# Nanobody edits against an archaeal methyltransferase-like protein 5

Target, archaeal methyltransferase-like protein 5 (possibly a single domain): MRKKHLEMLLEQVSGFSSPSPSKEQYSTPATVAAELLHYAFMKGDITGTVYDLGCGCGILAIGAKLLGAEKVIGFDDDRDALEIARANAQKLGADVEFVCSSINEVHGKAHAVVMNPPFGAQVKGSDRPFLRKALELSSVVYSIHNAGSAEFIKKFISPSVITEHILIDFPIKRTFRFHTREVQVIKAEIFRIEKR

Starting nanobody, numbered sequentially along the chain: QVQLVESGGGLVQAGASLRLSCAASGSLSGIEIFQMGWYRQAPGKQRELVAAIYSETGDTNYADSVKGRFTISRDRAKNMVYLQMNSLKPEDTAVYYCNFILFTDDDVFFSWGQGTQVTVSS

The two are predicted to dock like this:
């Protein structure tokens, strides 16, 4: 599947109905999801079992299944988000399992983990449990983080290594108290991590 | 334009079998079939996925309510998709719709059939 077709399919994924800024519940944009997933696919990492940690409304999990992963499980602690994720998966004919779980209670084994964890803007270090859990579950991890995180992540994941990173624009839709909606663009990085 | 035509619906008793077929007509030049599927809509309910099959790989997806009873298959040479429905229940009563996800060079399209009625009496 070409990256542009994947992006167009992922544009059909509905986002959060009531996103929580304190939980950093921002939908992964279809452009960013397609970039991560298509790169992982070209690396041969979208194979066997794929987990999506903090899957939200399911865009990464659904995309991994559309790219041909044999089994995909999305994990999130927000039950309302998972109901939306299940509807999104049905809309696209994607067989994805969604499990309501806290990050610390996730168990199993995956060929790859994909995730867009909290950037830590609201809760410092909120991404750390995700990085730790991902490396417990899989030898290959794809993760999205705020730009400028590379040196911290490199130290935190040691002896595991960053094998690739891609700087990307990450558009965020925001609603202000004045009923004005605007798109903000932040810089984010997609990291490929190999467990050591 | 790609048009989809379903066939094989009807009225049957609980426990019976039916086979639905869906054929694509029209020119498929410059069009890639990515996925073929069956959806259904019962009276007063929203349309729901029944089964889907990836055209190239043959990988399948089934709703939990039909797993083990229904089998989706395709014929790539004829651009056809089938749904073998075994052990039919009254709850399977619905209009069944064929759906293709189609790629062109620059776009993605969803094509739908007009539907075929399946009625399962107790």
């Amino acid at each position: 599947m070409r990256k542009k077709h994947l992006e167009m399919l992922l544009e059909q994924v509905s986002g959060f109905s009531s996103p929580s800024p304190s939980k950093e519940q921002y939908s992964t944009p279809a452009t960013v999801a397609a970039e991560l997933l298509h790169y992982a696919f070209m690396k041969g990492d979208i194979t066997g079992t794929v987990y999506d940690l903090g899957c939200g409304c399911g865009i990464l999990a659904i995309g991994a299944k559309l790219l041909g992963a044999e089994k995909v499980i999305g994990f999130d602690d927000d039950r309302d988000a998972l109901e939306i994720a299940r509807a999104n998966a049905q809309k696209l004919g994607a067989d994805v399992e969604f499990v309501c779980s806290s990050i610390n209670e996730v168990h199993g084994k995956a060929h790859a983990v994909v995730m867009n964890p909290p950037f830590g803007a609201q809760v410092k270090g909120s991404d750390r449990p995700f990085l730790r859990k991902a490396l417990e579950l899989s030898s290959v991890v794809y993760s999205i983080h705020n730009a400028g995180s590379a040196e911290f992540i490199k130290k935190f994941i040691s002896p595991s290594v960053i094998t690739e990173h891609i700087l990307i624009d990450f558009p965020i839709k925001r609603t202000f108290r004045f009923h004005t909606r605007e798109v903000q663009v932040i810089k984010a990085e997609i990291f490929r991590i190999e467990k050591r | 334009q790609v048009q989809l035509v379903e066939s094989g619906g009807g009225l049957v008793q609980a426990g019976a079998s039916l086979r639905l077929s869906c054929a694509a007509s029209g020119s498929l030049s410059g069009i890639e079939i990515f996925q073929m599927g069956w959806y259904r809509q019962a009276p007063g309910k929203q349309r729901e996925l029944v089964a889907a099959i990836y055209s190239e790989t043959g990988d399948t997806n089934y709703a939990d309510s039909v797993k083990g009873r229904f089998t989706i298959s395709r014929d790539r040479a004829k651009n056809m998709v089938y749904l073998q429905m075994n052990s039919l229940k009254p709850e399977d009563t619905a209009v069944y719709y064929c759906n293709f996800i189609l790629f062109t060079d620059d776009d993605v399209f969803f094509s739908w059939g007009q539907g075929t009625q399946v009625t399962v009496s107790s």

All structures and outcomes here are computed, not measured by experiment.

Trial 1. The binder receives S55Y and F103L. S55 in CDR2 has no stable target contact, while F103 in CDR3 packs against target M1, H5 and L9. Owing to these edits, the complex is predicted to weaken. Y55 also finds no partner, and L103 keeps H5 and L9 but loses M1. Leucine may be too small to span this patch.

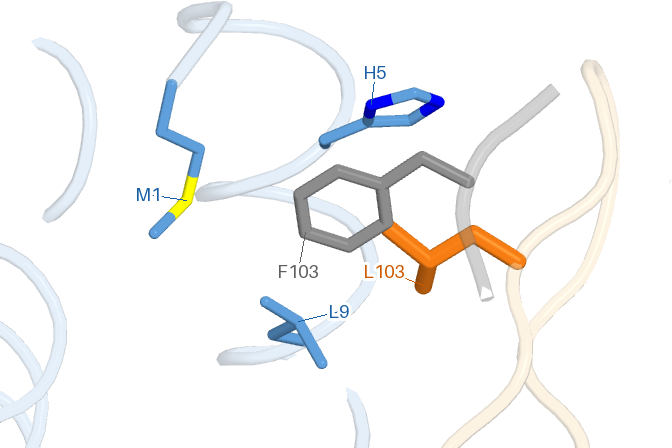
F103L beside target M1, H5 and L9, with the old side chain gray, the new one orange and target residues blue. Dashes in these pictures mark polar contacts in a single prediction; a bond that most other predictions lack is treated as absent in the text.

Trial 2. F103L is paired with D107G, also in CDR3, where the aspartate only grazes target H5 and M8. Predicted binding strength is lower than for the best design so far. G107 brushes M8 alone, L103 again misses M1, and binder V108 loses target H5. Glycine may also loosen the loop.

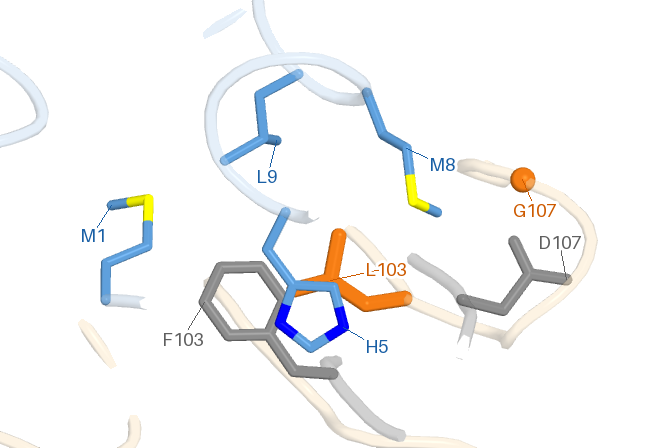
F103L and D107G with target M1, H5, M8 and L9.

Trial 3. F103L is combined with S29F, at a CDR1 position with no lasting target contact. Set against the best design so far, the variant has inferior predicted binding. F29 stays off the target, and despite some new packing elsewhere, the same contacts with target M1 and H5 disappear. As the edit shared by these three variants, F103L is the likely cause, so the starting design stays.

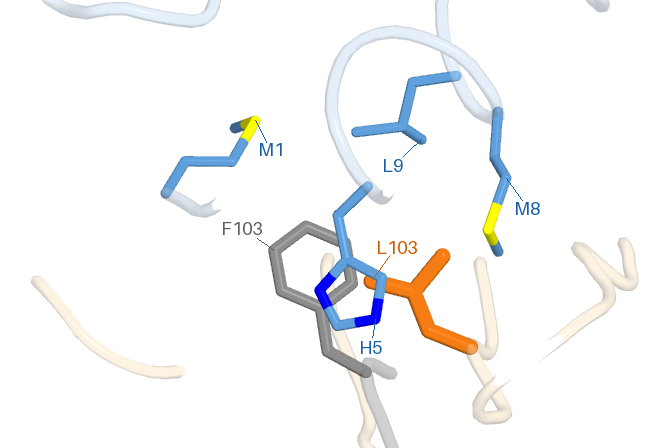
F103L with target M1, H5, M8 and L9.

Trial 4. The edits are Y54F in CDR2 and D106H in CDR3. Y54 hydrogen-bonds to the backbone of target K65, and D106 forms a salt bridge with target K4. With these edits, the modelled complex strengthens, and both are carried forward. F54 packs against target L66, while H106 only skims K4, H5 and M8. Nonpolar packing on L66 may outweigh the lost polar contacts, though the edits are not tested separately.

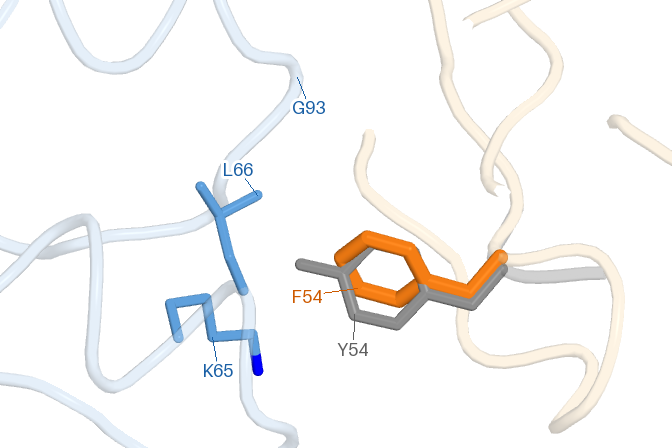
Y54F with target K65, L66 and G93.

Trial 5. I101D and D105N both alter CDR3. I101 rests on target L9, and the backbone of D105 hydrogen-bonds to target R2. Expected binding strength is far below that of the best design so far. No reliable pose emerges, so the new contacts are unknown. A charge beside L9 is plausibly costly, as is removing one near R2.

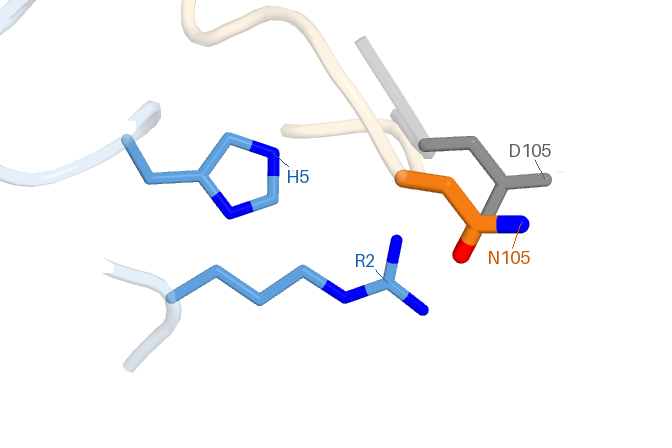
D105N laid onto the earlier design's pose, with target R2 and H5.

Trial 6. A52H replaces a CDR2 alanine that lightly touches target G93, and H106D replaces the histidine skimming target K4, H5 and M8. Compared with the best design so far, predicted binding is much poorer. H52 packs on G93, but binder L49 loses that contact and binder D105 its hydrogen bond to target R2. D106 forms no salt bridge. The histidine ring may be too bulky here, shifting the binder.

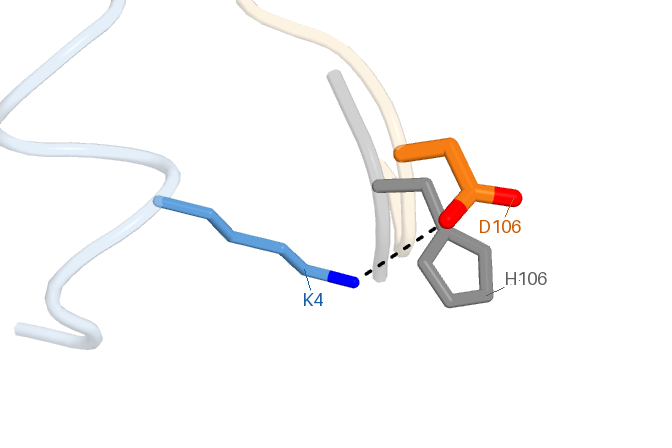
H106D with target K4.

Trial 7. F103I and F110Y change two CDR3 rings, the first lying on target M1, H5 and L9, the second on target Q12 and L92. Owing to this pair, the complex is predicted to weaken sharply. The binder cannot be placed with confidence. Isoleucine may cover too little surface, or the tyrosine hydroxyl may fit poorly.

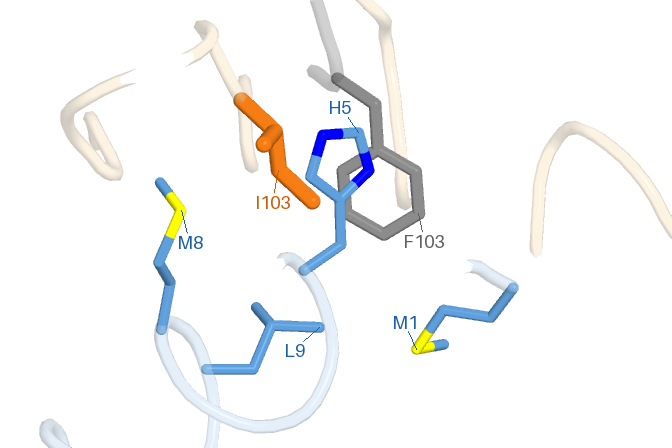
F103I with target M1, H5, M8 and L9.

Trial 8. The binder receives F34L and D105E. F34 in CDR1 packs against target M1 and L66, and D105 bonds through its backbone to target R2. Computed binding strength seems much lower than for the best design so far. There is no dependable pose to interpret. Leucine may fail to bridge M1 and L66, although the longer acid could also contribute.

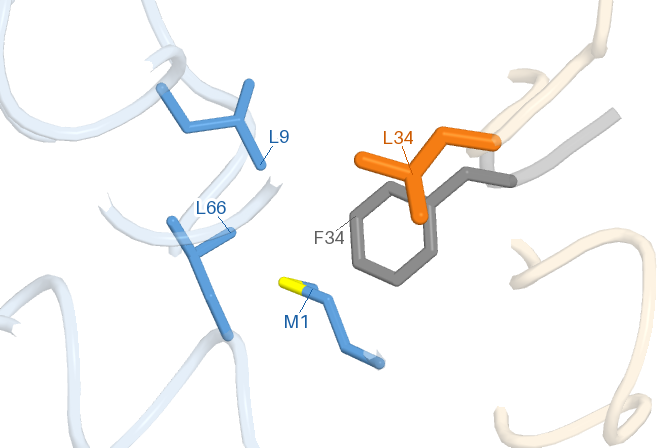
F34L with target M1, L9 and L66.

Trial 9. T104Q and H106E are made in CDR3. The T104 backbone hydrogen-bonds to target H5, and H106 sits loosely by target K4, H5 and M8. Against the best design so far, predicted binding is inferior. E106 packs on K4 and forms a salt bridge with it, but Q104 has no stable contact. Binder I101 slips off target L9, and binder F103 off target M1. The new bridge apparently cannot offset this rearrangement.

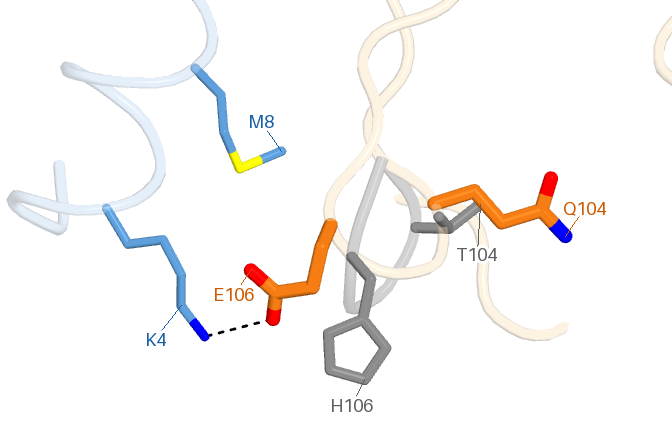
H106E and T104Q with target K4 and M8, the old binder laid onto the new pose.

Trial 10. F34E and F54D put acids in place of two rings that pack on target L66, with F34 also reaching target M1. The modelled complex weakens greatly as a result. No trustworthy pose is found, probably because carboxylates are costly to bury against methionine and leucine.

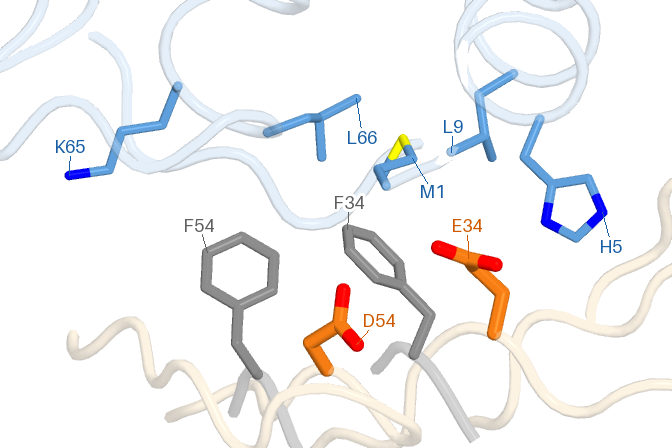
F34E and F54D with target M1, H5, L9, K65 and L66.

Trial 11. The edits are N61G and V108A. N61 in CDR2 hydrogen-bonds to the backbone of target G93 and packs on target D95, while V108 in CDR3 covers target H5, M8 and L9. Predicted binding strength falls far below that of the best design so far. G61 merely brushes D95, and A108 loses H5. Binder Q35 and Y39 gain hydrogen bonds to G93, but these seemingly cannot replace what the larger side chains supplied.

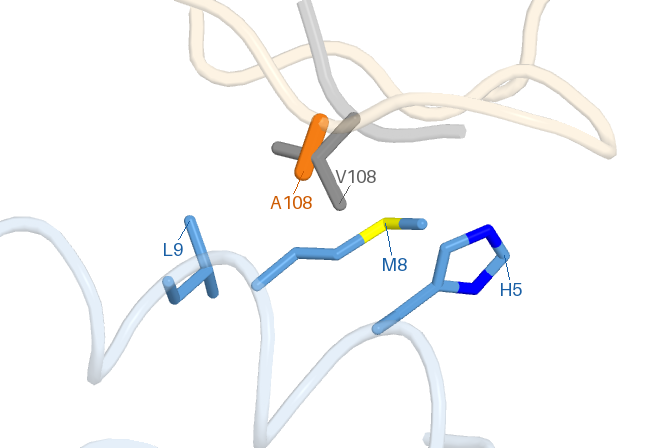
V108A with target H5, M8 and L9.

Trial 12. F103K and V108F replace two residues that both pack on target H5 and L9. Set against the best design so far, the variant is expected to bind far more weakly. Its pose is uncertain. Lysine likely suits this largely nonpolar patch poorly, and a ring at 108 may crowd the target helix.

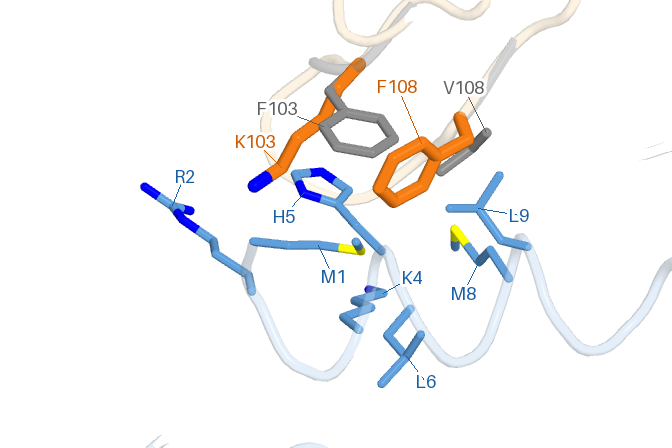
V108F and F103K laid onto the earlier design's pose, with target M1, R2, K4, H5, L6, M8 and L9.

Trial 13. A52V is paired with H106D. A52 has only light contact with target G93, as H106 does with target K4, H5 and M8. Owing to these edits, the complex is predicted to strengthen, and both are kept. V52 packs against G93, and D106 regains the K4 salt bridge. This variant differs from that of trial 6 only at position 52, so valine probably fills a space that histidine overfills.

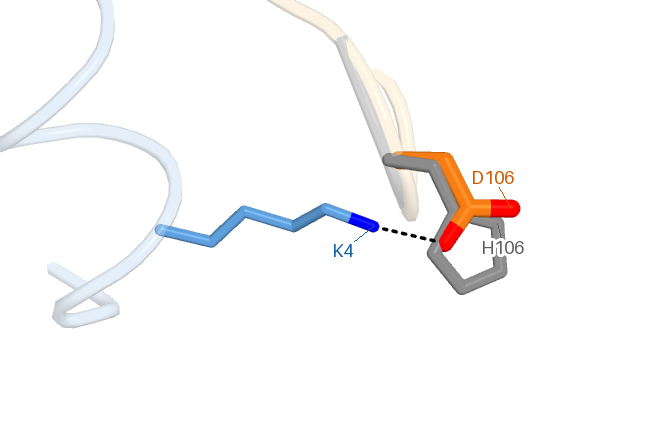
H106D with target K4.

Trial 14. Q35L and D106Y remove two polar side chains. Q35 in CDR1 hydrogen-bonds to the backbone of target L92, and D106 pairs with target K4. Modelled binding strength is lower than for the best design so far. L35 only grazes target L92 and G93, and Y106 target H5 and M8. The likely reason is that two polar contacts go with little packing in return.

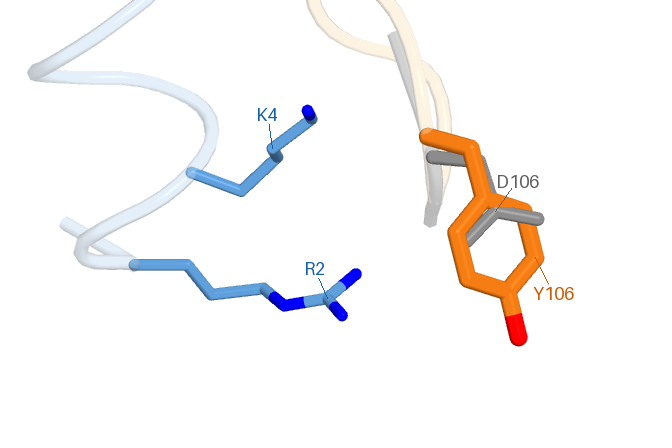
D106Y with target R2 and K4.

Trial 15. The edits are V108Y and F110I. V108 lies on target H5, M8 and L9, and F110 on target L9, Q12 and L92. Beside the best design so far, predicted binding is far inferior. Y108 gains a hydrogen bond to Q12 but loses H5, and I110 holds no steady contact. Framework residue Y39 also loses its bond to the target K91 backbone. One new hydrogen bond probably cannot repay the lost packing.

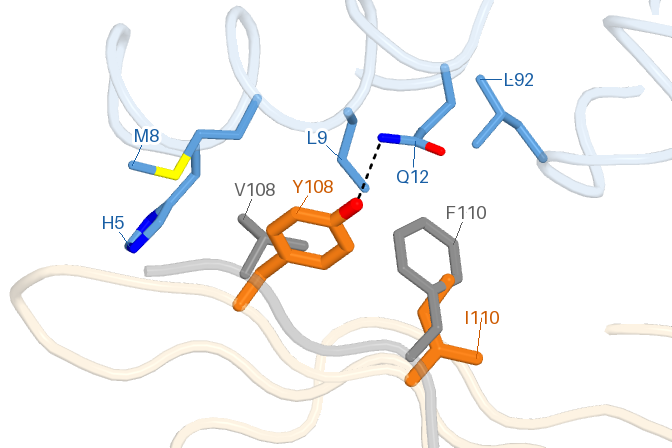
V108Y and F110I with target H5, M8, L9, Q12 and L92.

Trial 16. F34L and F54W change the rings that meet target L66, of which F34 also touches target M1. With this pair, the computed complex weakens considerably. W54 still packs on L66, but L34 keeps only M1, and binder F103 loses target M1 and L9. The ring at 34 may support neighbouring packing, though the bulkier tryptophan could share the blame.

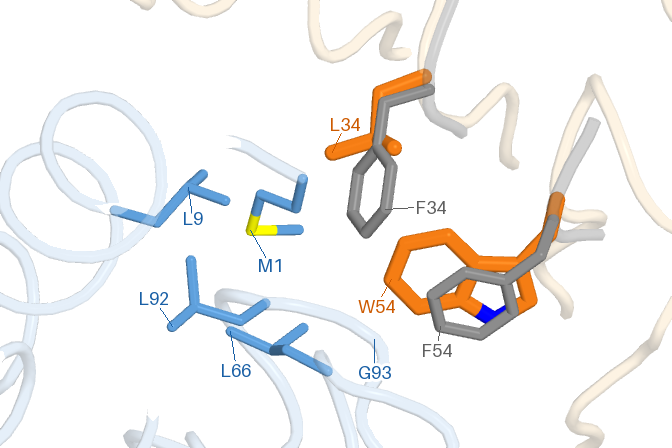
F34L and F54W with target M1, L9, L66, L92 and G93.

The best design overall comes from trial 13. It differs from the start only by A52V and Y54F, and is predicted to bind far better, with a confidently modelled interface.

Final sequence: QVQLVESGGGLVQAGASLRLSCAASGSLSGIEIFQMGWYRQAPGKQRELVAVIFSETGDTNYADSVKGRFTISRDRAKNMVYLQMNSLKPEDTAVYYCNFILFTDDDVFFSWGQGTQVTVSS

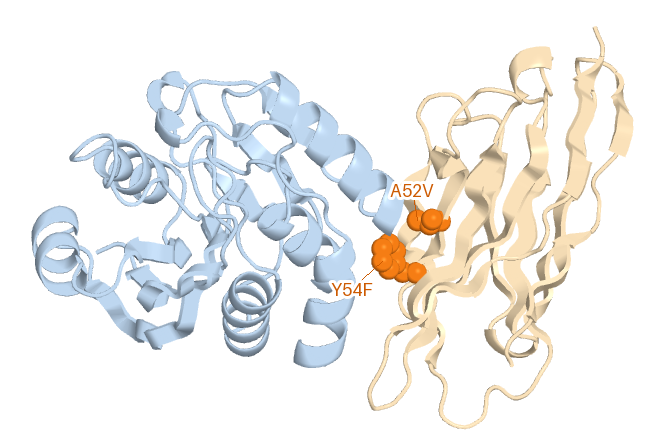
The whole final complex, with the target pale blue, the binder pale orange and the side chains that differ from the start as orange spheres.

The predictions favor close nonpolar packing on target M1, H5, M8, L9, L66 and L92. The binder supplies this with phenylalanines at 34, 54, 103 and 110, isoleucine at 101 and valine at 108. A compact valine at 52 suits target G93.

Around this core, the favored design hydrogen-bonds to the target backbone at Q90 to G93 through Q35, Y39 and N61, and to target H5 through the T104 backbone. Binder D105 and D106 form salt bridges with target R2 and K4, although the K4 bridge appears less essential than the packing.

The predictions argue against charges in the nonpolar core, smaller side chains at 34, 103 or 110, histidine at 52, and shrinking or enlarging V108. Because the edits come in pairs, most of these single-position preferences remain inferences.